# Mutating a minibinder against a streptococcal nuclease

The target was the putative pre-16S rRNA nuclease of Streptococcus pyogenes serotype M2.

Target sequence: MRIMGLDVGSKTVGVAISDPLGFTAQGLEIIKIDEEKAEFGFTRLEELVKQYQVEQFVIGLPKNMNNTNSPRVDASITYGNHIEHLFGLPVHYQDERLTTVEAERMLIEQADISRGKRKKVIDKLAAQLILQNYLNRNF

Starting minibinder sequence: DPRNDITPEVNMRFSEDQWVRQRFEWRGGRLSGRIIGAKARSEEEREEIELILIIMKRLVERRIRRYLQ

Structure prediction before any mutation:
Amino acid sequence: MRIMGLDVGSKTVGVAISDPLGFTAQGLEIIKIDEEKAEFGFTRLEELVKQYQVEQFVIGLPKNMNNTNSPRVDASITYGNHIEHLFGLPVHYQDERLTTVEAERMLIEQADISRGKRKKVIDKLAAQLILQNYLNRNF
Amino acid sequence: DPRNDITPEVNMRFSEDQWVRQRFEWRGGRLSGRIIGAKARSEEEREEIELILIIMKRLVERRIRRYLQ
């Protein structure tokens, strides 16, 4: 069961892939893009989709904590619509609010780690967090 | 119960110079993890991997408990 998780940003797309049994999210790649230049990384995604025989996608929704949509939510949905059109595969969306808060709490419990370092770690892990949370909730 | 002997791997690649492979083992209701390969070019990059593995261990443990339910 191959599900690809995506963390869509303006300068990068984080890519995660489920293991064949759907237990774990694997951190696969961070694709550099440029949203302002309409460079979205679709060529590289196509290569990865074929390589891993991806069956569906999960895209994170970076909603504001008050349950309102941020500008990034619209960009993520637009990206997902393009992905669905490009590959003809199901696209699901995963709210990122609880996973980010939970990951932050885990880091605070571990050590006296600066806010900046915690954010950097969570940003690198974002696609995996999205996908792992999706797996944990649906399987 | 043989279902308790789950051994998934988690692989994470952030760049050519920062990656880790971890094997998890579920035994006796506990999850343990072992790094079976890693690369980092600085202490900062290595520390990032260690922190990420802490998060992933807890999330994977939750997944396995739900599967065994």
């Amino acid at each position: 069961m191959r599900i690809m998780g995506l963390d869509v940003g303006s300068k990068t797309v984080g890519v995660a892939i489920s293991d064949p049994l759907g237990f774990t999210a694997q951190g696969l790649e961070i694709i550099k893009i440029d949203e302002e230049k309409a460079e979205f990384g679709f060529t590289r995604l196509e290569e990865l989709v074929k390589q891993y025989q991806v069956e569906q996608f999960v895209i994170g929704l970076p909603k504001n904590m008050n349950n309102t949509n941020s500008p990034r939510v619209d960009a993520s949905i637009t990206y997902g619509n393009h992905i669905e059109h490009l590959f003809g595969l199901p696209v699901h969306y995963q709210d990122e609010r609880l996973t980010t808060v939970e990951a932050e709490r885990m880091l605070i419990e571990q050590a006296d780690i600066s806010r900046g370092k915690r954010k950097k770690v969570i940003d690198k892990l974002a696609a995996q967090l999205i996908l792992q949370n999706y797996l944990n909730r649906n399987f | 119960d043989p279902r308790n002997d789950i051994t998934p791997e988690v692989n994470m690649r952030f760049s050519e110079d920062q990656w880790v492979r971890q094997r998890f083992e579920w035994r006796g209701g506990r999850l343990s993890g072992r790094i079976i390969g890693a690369k980092a070019r600085s202490e900062e990059e290595r520390e990032e991997i260690e922190l990420i593995l802490i998060i992933m261990k807890r999330l994977v443990e939750r997944r396995i408990r739900r599967y065994l339910q």

Every structure and effect on binding described here came from computation, not experiment.

## Trial 1: Arg66His

Arg66, near the end of the binder's helix, hydrogen-bonded to the backbone of target Asn136 and Phe139. The Arg66His change seemed to do nothing to predicted binding, so the starting design remained the running best. Histidine kept only the bond to Phe139, suggesting that the one to Asn136 was dispensable.

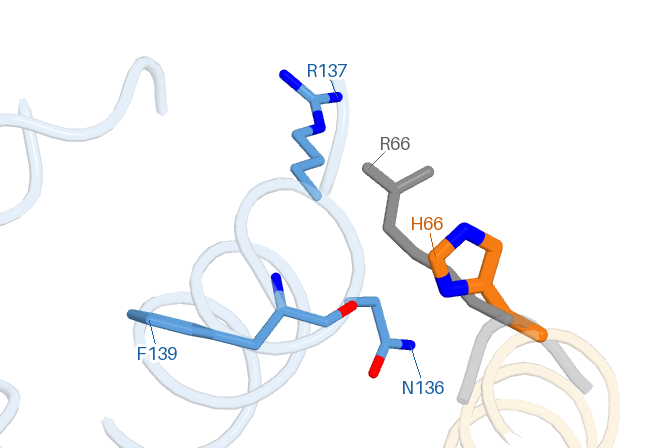
Arg66His near target Asn136 and Phe139, with the old side chain gray, the new one orange and target residues blue. The close-ups each come from a single predicted structure, whose polar contacts are dashed; the text counts only contacts that most of the models share.

## Trial 2: Met12Tyr and Arg58Met

Met12, on the binder's first strand, lay against target Gln128, while helical Arg58 touched target Met106 and formed a salt bridge with Glu109. The computed verdict on the pair was essentially unchanged binding. Tyrosine only grazed target Gly27 and Gln128. Methionine kept the Met106 contact without the salt bridge, so that charge pair may have mattered little.

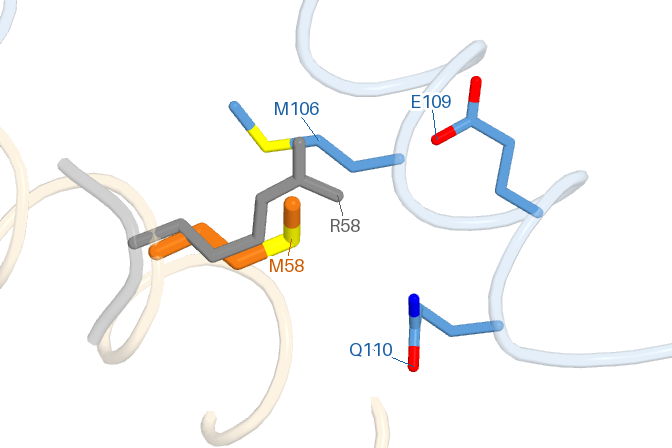
Arg58Met beside target Met106, Glu109 and Gln110.

## Trial 3: Met12Ser and Gly37Asp

Binder Met12 rested on target Gln128, whereas Gly37, on the binder's third strand, had no lasting target contact. The model suggested that the mutations enhanced recognition of the target, and both were carried forward. Ser12 hydrogen-bonded to Gln128, binder Phe14 gained contact with target Leu125, and Asp37 stayed out of the interface. A small hydroxyl plausibly suited the glutamine's amide better than methionine did, though this trial could not separate the mutations.

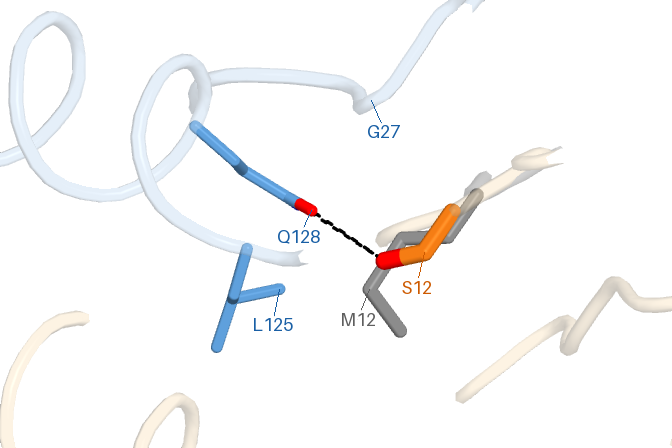
Met12Ser with target Gly27, Leu125 and Gln128.

## Trial 4: Ser12Thr and Arg58Leu

Binder Ser12 hydrogen-bonded to target Gln128, and binder Arg58 leaned on target Met106. As a variant of the running best, the double mutant was predicted to be about as effective and was not kept. Threonine preserved the hydrogen bond, and leucine touched target Glu102 and Met106. Each replacement apparently supplied what its predecessor had, a small hydroxyl-bearing side chain or a nonpolar surface.

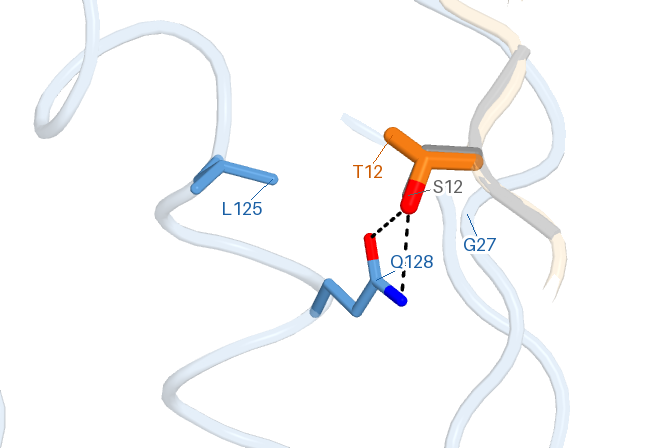
Ser12Thr with target Gly27, Leu125 and Gln128.

## Trial 5: Gln22Met

Gln22, on the binder's second strand, made no persistent contact with the target. Versus the running best, Gln22Met was predicted to bind slightly better, and it was adopted. Methionine made no such contact either, so the interface did not explain the gain.

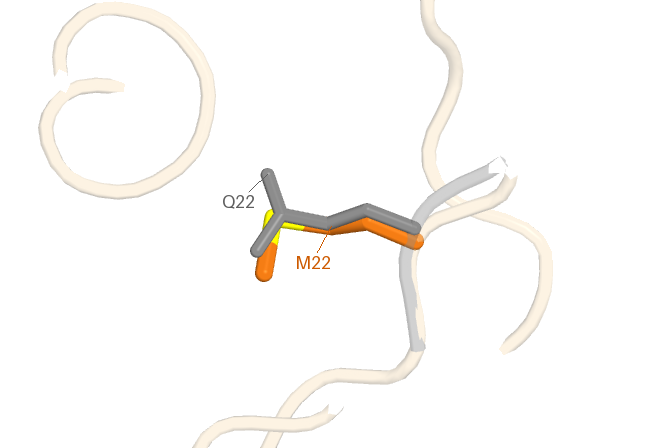
Gln22Met, with no target residue near enough to draw.

## Trial 6: Ser12Leu and Gln18Leu

Binder Ser12 and Gln18 hydrogen-bonded to target Gln128 and Lys124, respectively. In the model, the mutations appeared to leave the binder worse at binding, and they were dropped. The leucines touched the same partners, but their side chains could not form hydrogen bonds. Either polar loss could have been responsible.

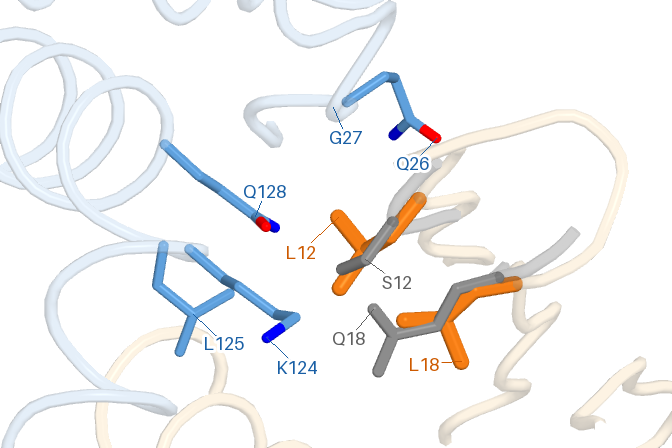
Ser12Leu and Gln18Leu near target Gly27, Lys124 and Gln128.

## Trial 7: Arg62Glu

Arg62, on the binder's helix, formed a salt bridge with target Glu102. The Arg62Glu change seemed to make little difference to predicted binding and was not retained. It put like charges close together, yet the binder's first strand gained backbone hydrogen bonds to target Glu29 and Ile30. Either the salt bridge contributed little or those gains offset its loss.

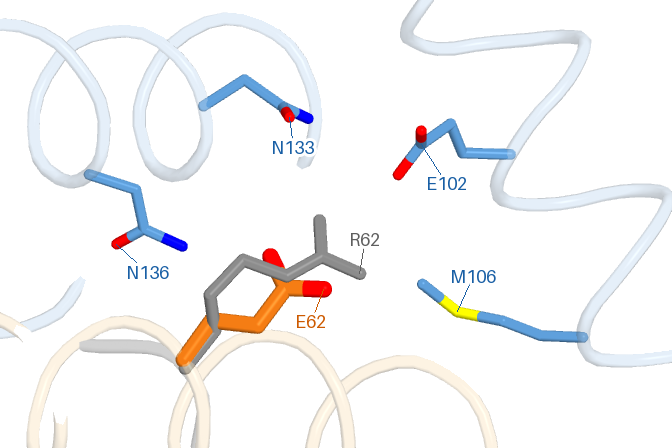
Arg62Glu beside target Glu102, Met106 and Asn136.

## Trial 8: Ser12Met

This mutation restored the binder's original methionine in place of the serine bonded to target Gln128. The computed verdict was greatly reduced binding, and serine stayed. Methionine pressed against target Gly27 and Gln128 without the hydrogen bond. Nearby, binder Asn11 lost its backbone bond to Gln128, and binder Phe14 lost contact with target Leu125. This single reversion supported Ser12 as a source of the gain in trial 3, probably because a small polar residue let its neighbors settle against the target.

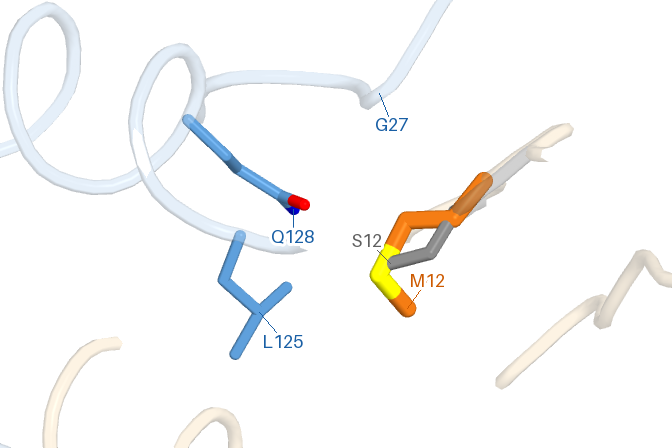
Ser12Met with target Gly27, Leu125 and Gln128.

## Trial 9: Met56Val and Arg62Leu

On the binder's helix, Met56 touched target Gln128 and Arg62 paired with target Glu102. The model suggested that the mutations slightly hindered recognition, and neither was kept. Valine scarcely reached Gln128, while leucine lost the salt bridge and only brushed target Asn136. Since position 62 had tolerated charge reversal, the shortened side chain at 56 was the likelier cause.

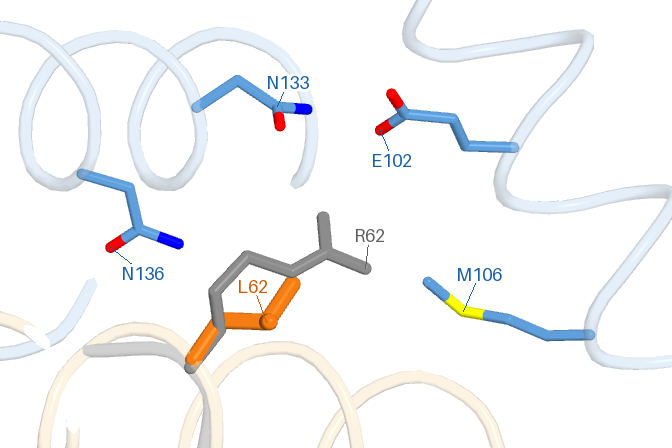
Arg62Leu beside target Glu102, Met106 and Asn136.

## Trial 10: Glu45Tyr and Tyr67Trp

Binder Glu45 made glancing contact with target Lys124, and binder Tyr67 lay against target Phe23. As a variant of the running best, the double mutant was a weaker predicted binder and was set aside. Both new residues kept those contacts, but binder Arg63 lost its bond to the Phe23 backbone and binder Ile64 lost contact with Phe23. The larger tryptophan may have disturbed this patch, although removing a negative charge near Lys124 could also have contributed.

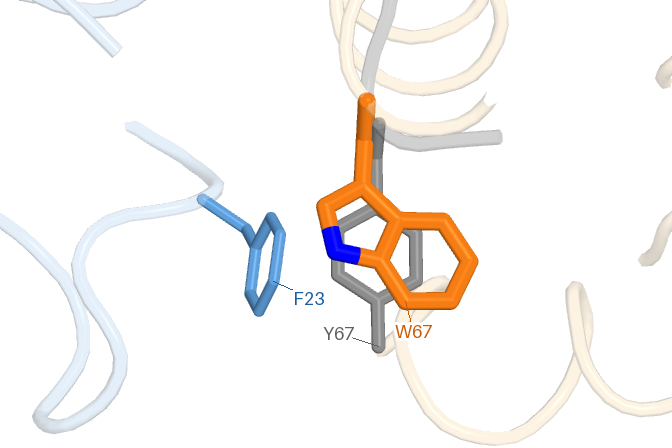
Tyr67Trp beside target Phe23.

## Trial 11: Glu9Met

Binder Glu9 hydrogen-bonded through its backbone to target Gln26. Versus the running best, Glu9Met was predicted to bind about equally well and was not adopted. Methionine made the same bond, consistent with an interaction that needed no particular side chain.

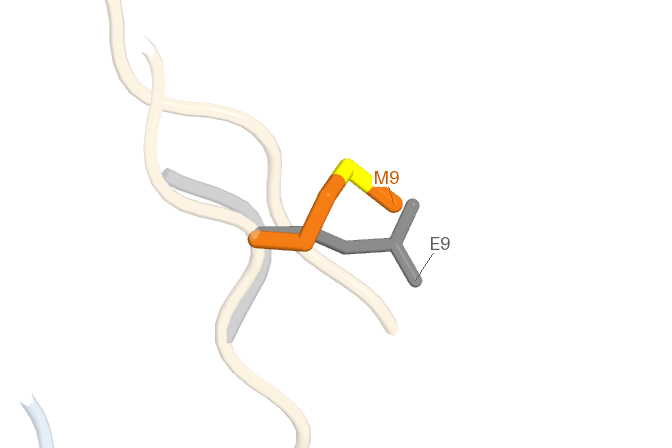
Glu9Met, with no target residue close enough to be shown.

## Trial 12: Arg66Trp

Binder Arg66 hydrogen-bonded to the backbone of target Asn136 and Phe139. In the model, Arg66Trp appeared to leave binding no better or worse, so arginine stayed. Like histidine, tryptophan retained the bond to Phe139, suggesting that quite different hydrogen-bond donors could serve here.

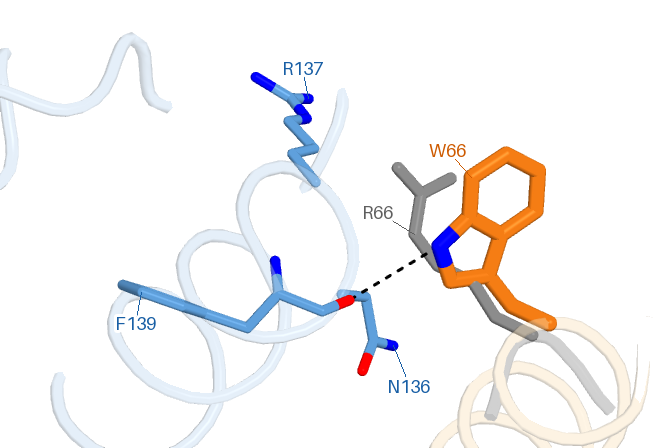
Arg66Trp near target Asn136, Arg137 and Phe139.

## Trial 13: Pro8Val and Ile49Phe

Binder Pro8 only skimmed target Thr24, and binder Ile49 had no stable target contact. The double change seemed to help predicted binding, and this variant became the running best. Valine nestled against target Phe23 and Thr24, while Phe49 remained out of contact. The first strand gained backbone bonds to target Glu29 and Ile30, although these had also appeared in neutral and unfavorable trials. Valine's preference for strands or an effect of phenylalanine within the binder could have contributed.

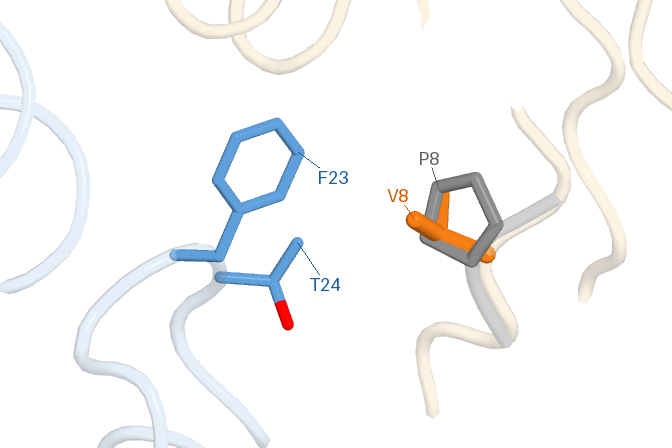
Pro8Val beside target Phe23 and Thr24.

## Trial 14: Met56Tyr and Arg62Lys

Binder Met56 rested on target Gln128, and binder Arg62 was paired with target Glu102. The computed verdict on these mutations was reduced binding, and both were discarded. Lysine preserved the salt bridge, while tyrosine touched Gln128 and added hydrogen bonds to target Gln132 and the Ala25 backbone. These contacts did not explain the decline, though fitting a rigid polar ring here may have cost more than its bonds returned.

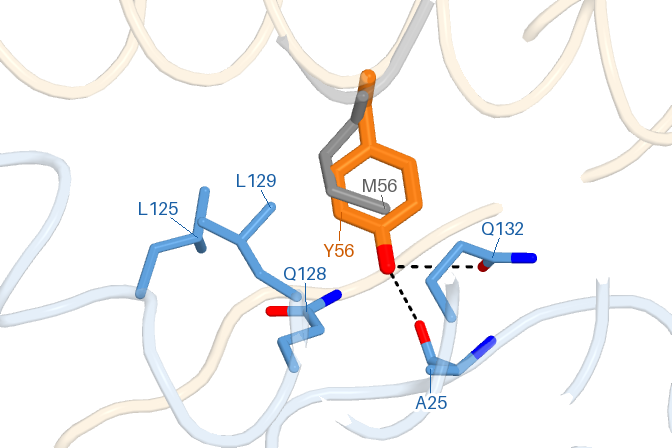
Met56Tyr among target Ala25, Gln128 and Gln132.

## Trial 15: Ser12Leu and Met22Gln

Binder Ser12 hydrogen-bonded to target Gln128, while binder Met22 had no lasting target partner. The model suggested that the mutations severely hindered recognition, and the running best stood. Leucine touched Gln128 without bonding to it, and Gln22 remained out of contact. Binder Asn11 and Phe14 lost their backbone bonds to target Gln128 and Ile30, respectively. Bulk at position 12 probably disturbed the strand, and undoing the slight gain from Met22 may have added to the cost.

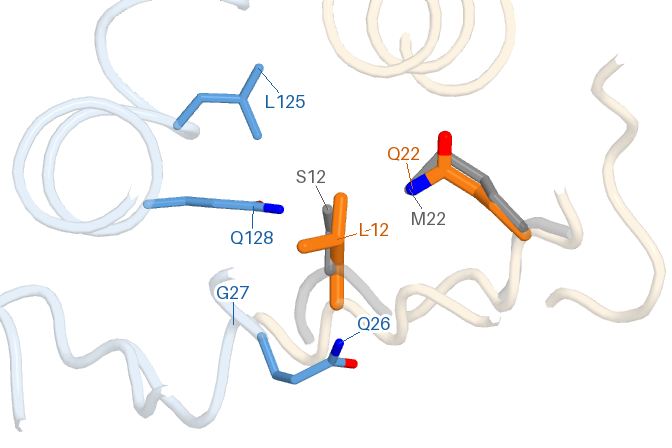
Ser12Leu and Met22Gln, shown with target Gly27, Leu125 and Gln128.

## Trial 16: Val8Pro and Arg62Glu

Binder Val8 contacted target Phe23 and Thr24, and binder Arg62 formed its salt bridge with target Glu102. As a variant of the running best, this one was predicted to be about equally effective and was not kept. Proline made only faint contact with Thr24, binder Ile6 regained Phe23, and Glu62 again sat near a like charge. Tolerance of the proline hinted that Phe49 mattered more than Val8 in trial 13, although neither was tested alone.

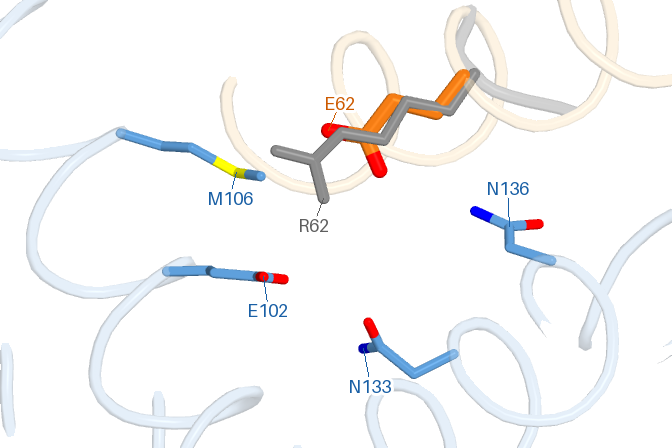
Arg62Glu near target Glu102, Asn133 and Asn136.

## Trial 17: Arg63Val

Binder Arg63 hydrogen-bonded to the backbone of target Phe23 and lay against Phe23, Asn136 and Phe139. Versus the running best, Arg63Val was predicted to bind slightly worse and was dropped. Valine kept only the packing against Phe23, presumably because it lacked arginine's reach and polar tip.

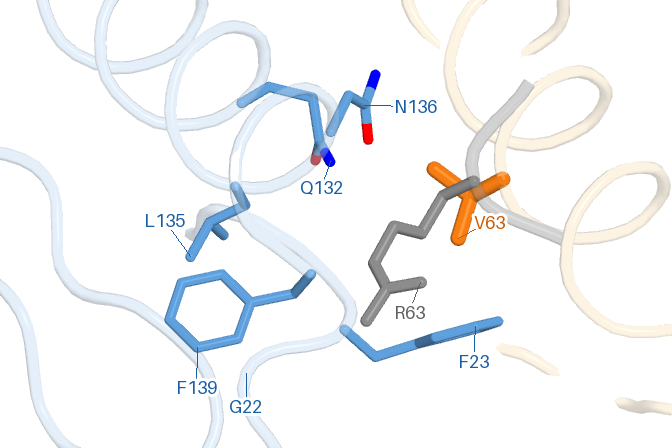
Arg63Val among target Phe23, Asn136 and Phe139.

## Trial 18: Asn11Arg and Ser12Leu

The backbone of binder Asn11 hydrogen-bonded to target Gln26, Gly27 and Gln128, and binder Ser12 also bonded to Gln128. In the model, the mutations appeared to leave the binder worse at binding, and neither was adopted. Arg11 kept the bonds to Gln26 and Gly27, but neither position still bonded to Gln128, and strand pairing with target Glu29 and Ile30 was lost. Leu12, which merely rested on Gln128, was the likelier cause, since every variant containing it had fared worse.

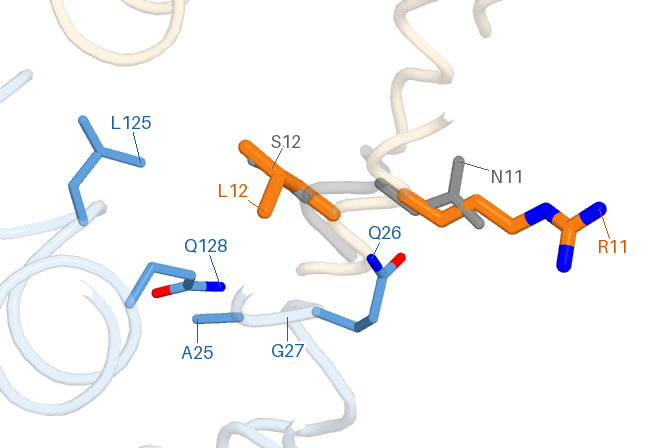
Asn11Arg and Ser12Leu near target Gln26, Gly27 and Gln128.

## The final design and what the target favored

The best design came from trial 13 and carried Pro8Val, Met12Ser, Gln22Met, Gly37Asp and Ile49Phe. It was predicted to bind far better than the start, with a confidently modelled interface.

Final sequence: DPRNDITVEVNSRFSEDQWVRMRFEWRGGRLSGRIIDAKARSEEEREEFELILIIMKRLVERRIRRYLQ

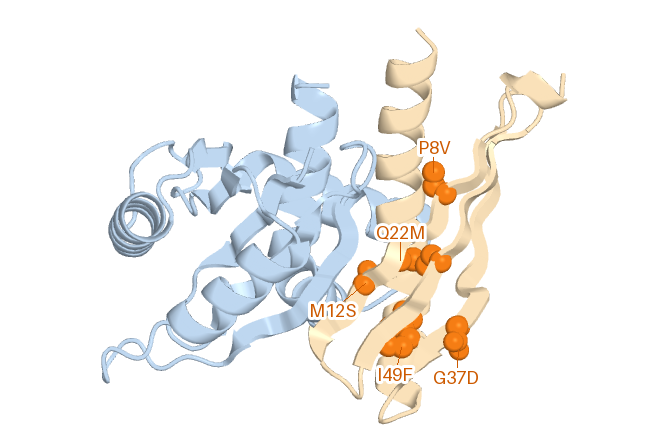
The final complex, with the target pale blue, the binder pale orange and side chains that differ from the start as orange spheres.

The predictions favored a binder that engaged the target with both a strand and a helix. Binder residues 9 to 14 made backbone hydrogen bonds along target Gln26 to Ile30. On the helix, nonpolar Leu51, Ile52, Ile54, Ile55 and Leu59 covered a surface including target Met106, Leu107, Val121 and Leu125, while acidic binder residues 44, 47 and 48 met target Lys117, Lys120 and Lys124. Those helical positions were never mutated, so their importance was inferred from contacts alone.

The clearest predicted preference was for serine or threonine at binder position 12, hydrogen-bonded to target Gln128. More tentatively, the predictions favored flexible methionine at 56, long polar arginine at 63, and retention of Met22 and Phe49, whose contributions the contacts did not explain. Binder positions 9, 58, 62 and 66 tolerated change. The main things to avoid were methionine and leucine at 12. Valine or tyrosine at 56, leucine at 18, tyrosine at 45 and tryptophan at 67 also accompanied weaker predicted binding, though each was tried only alongside another mutation.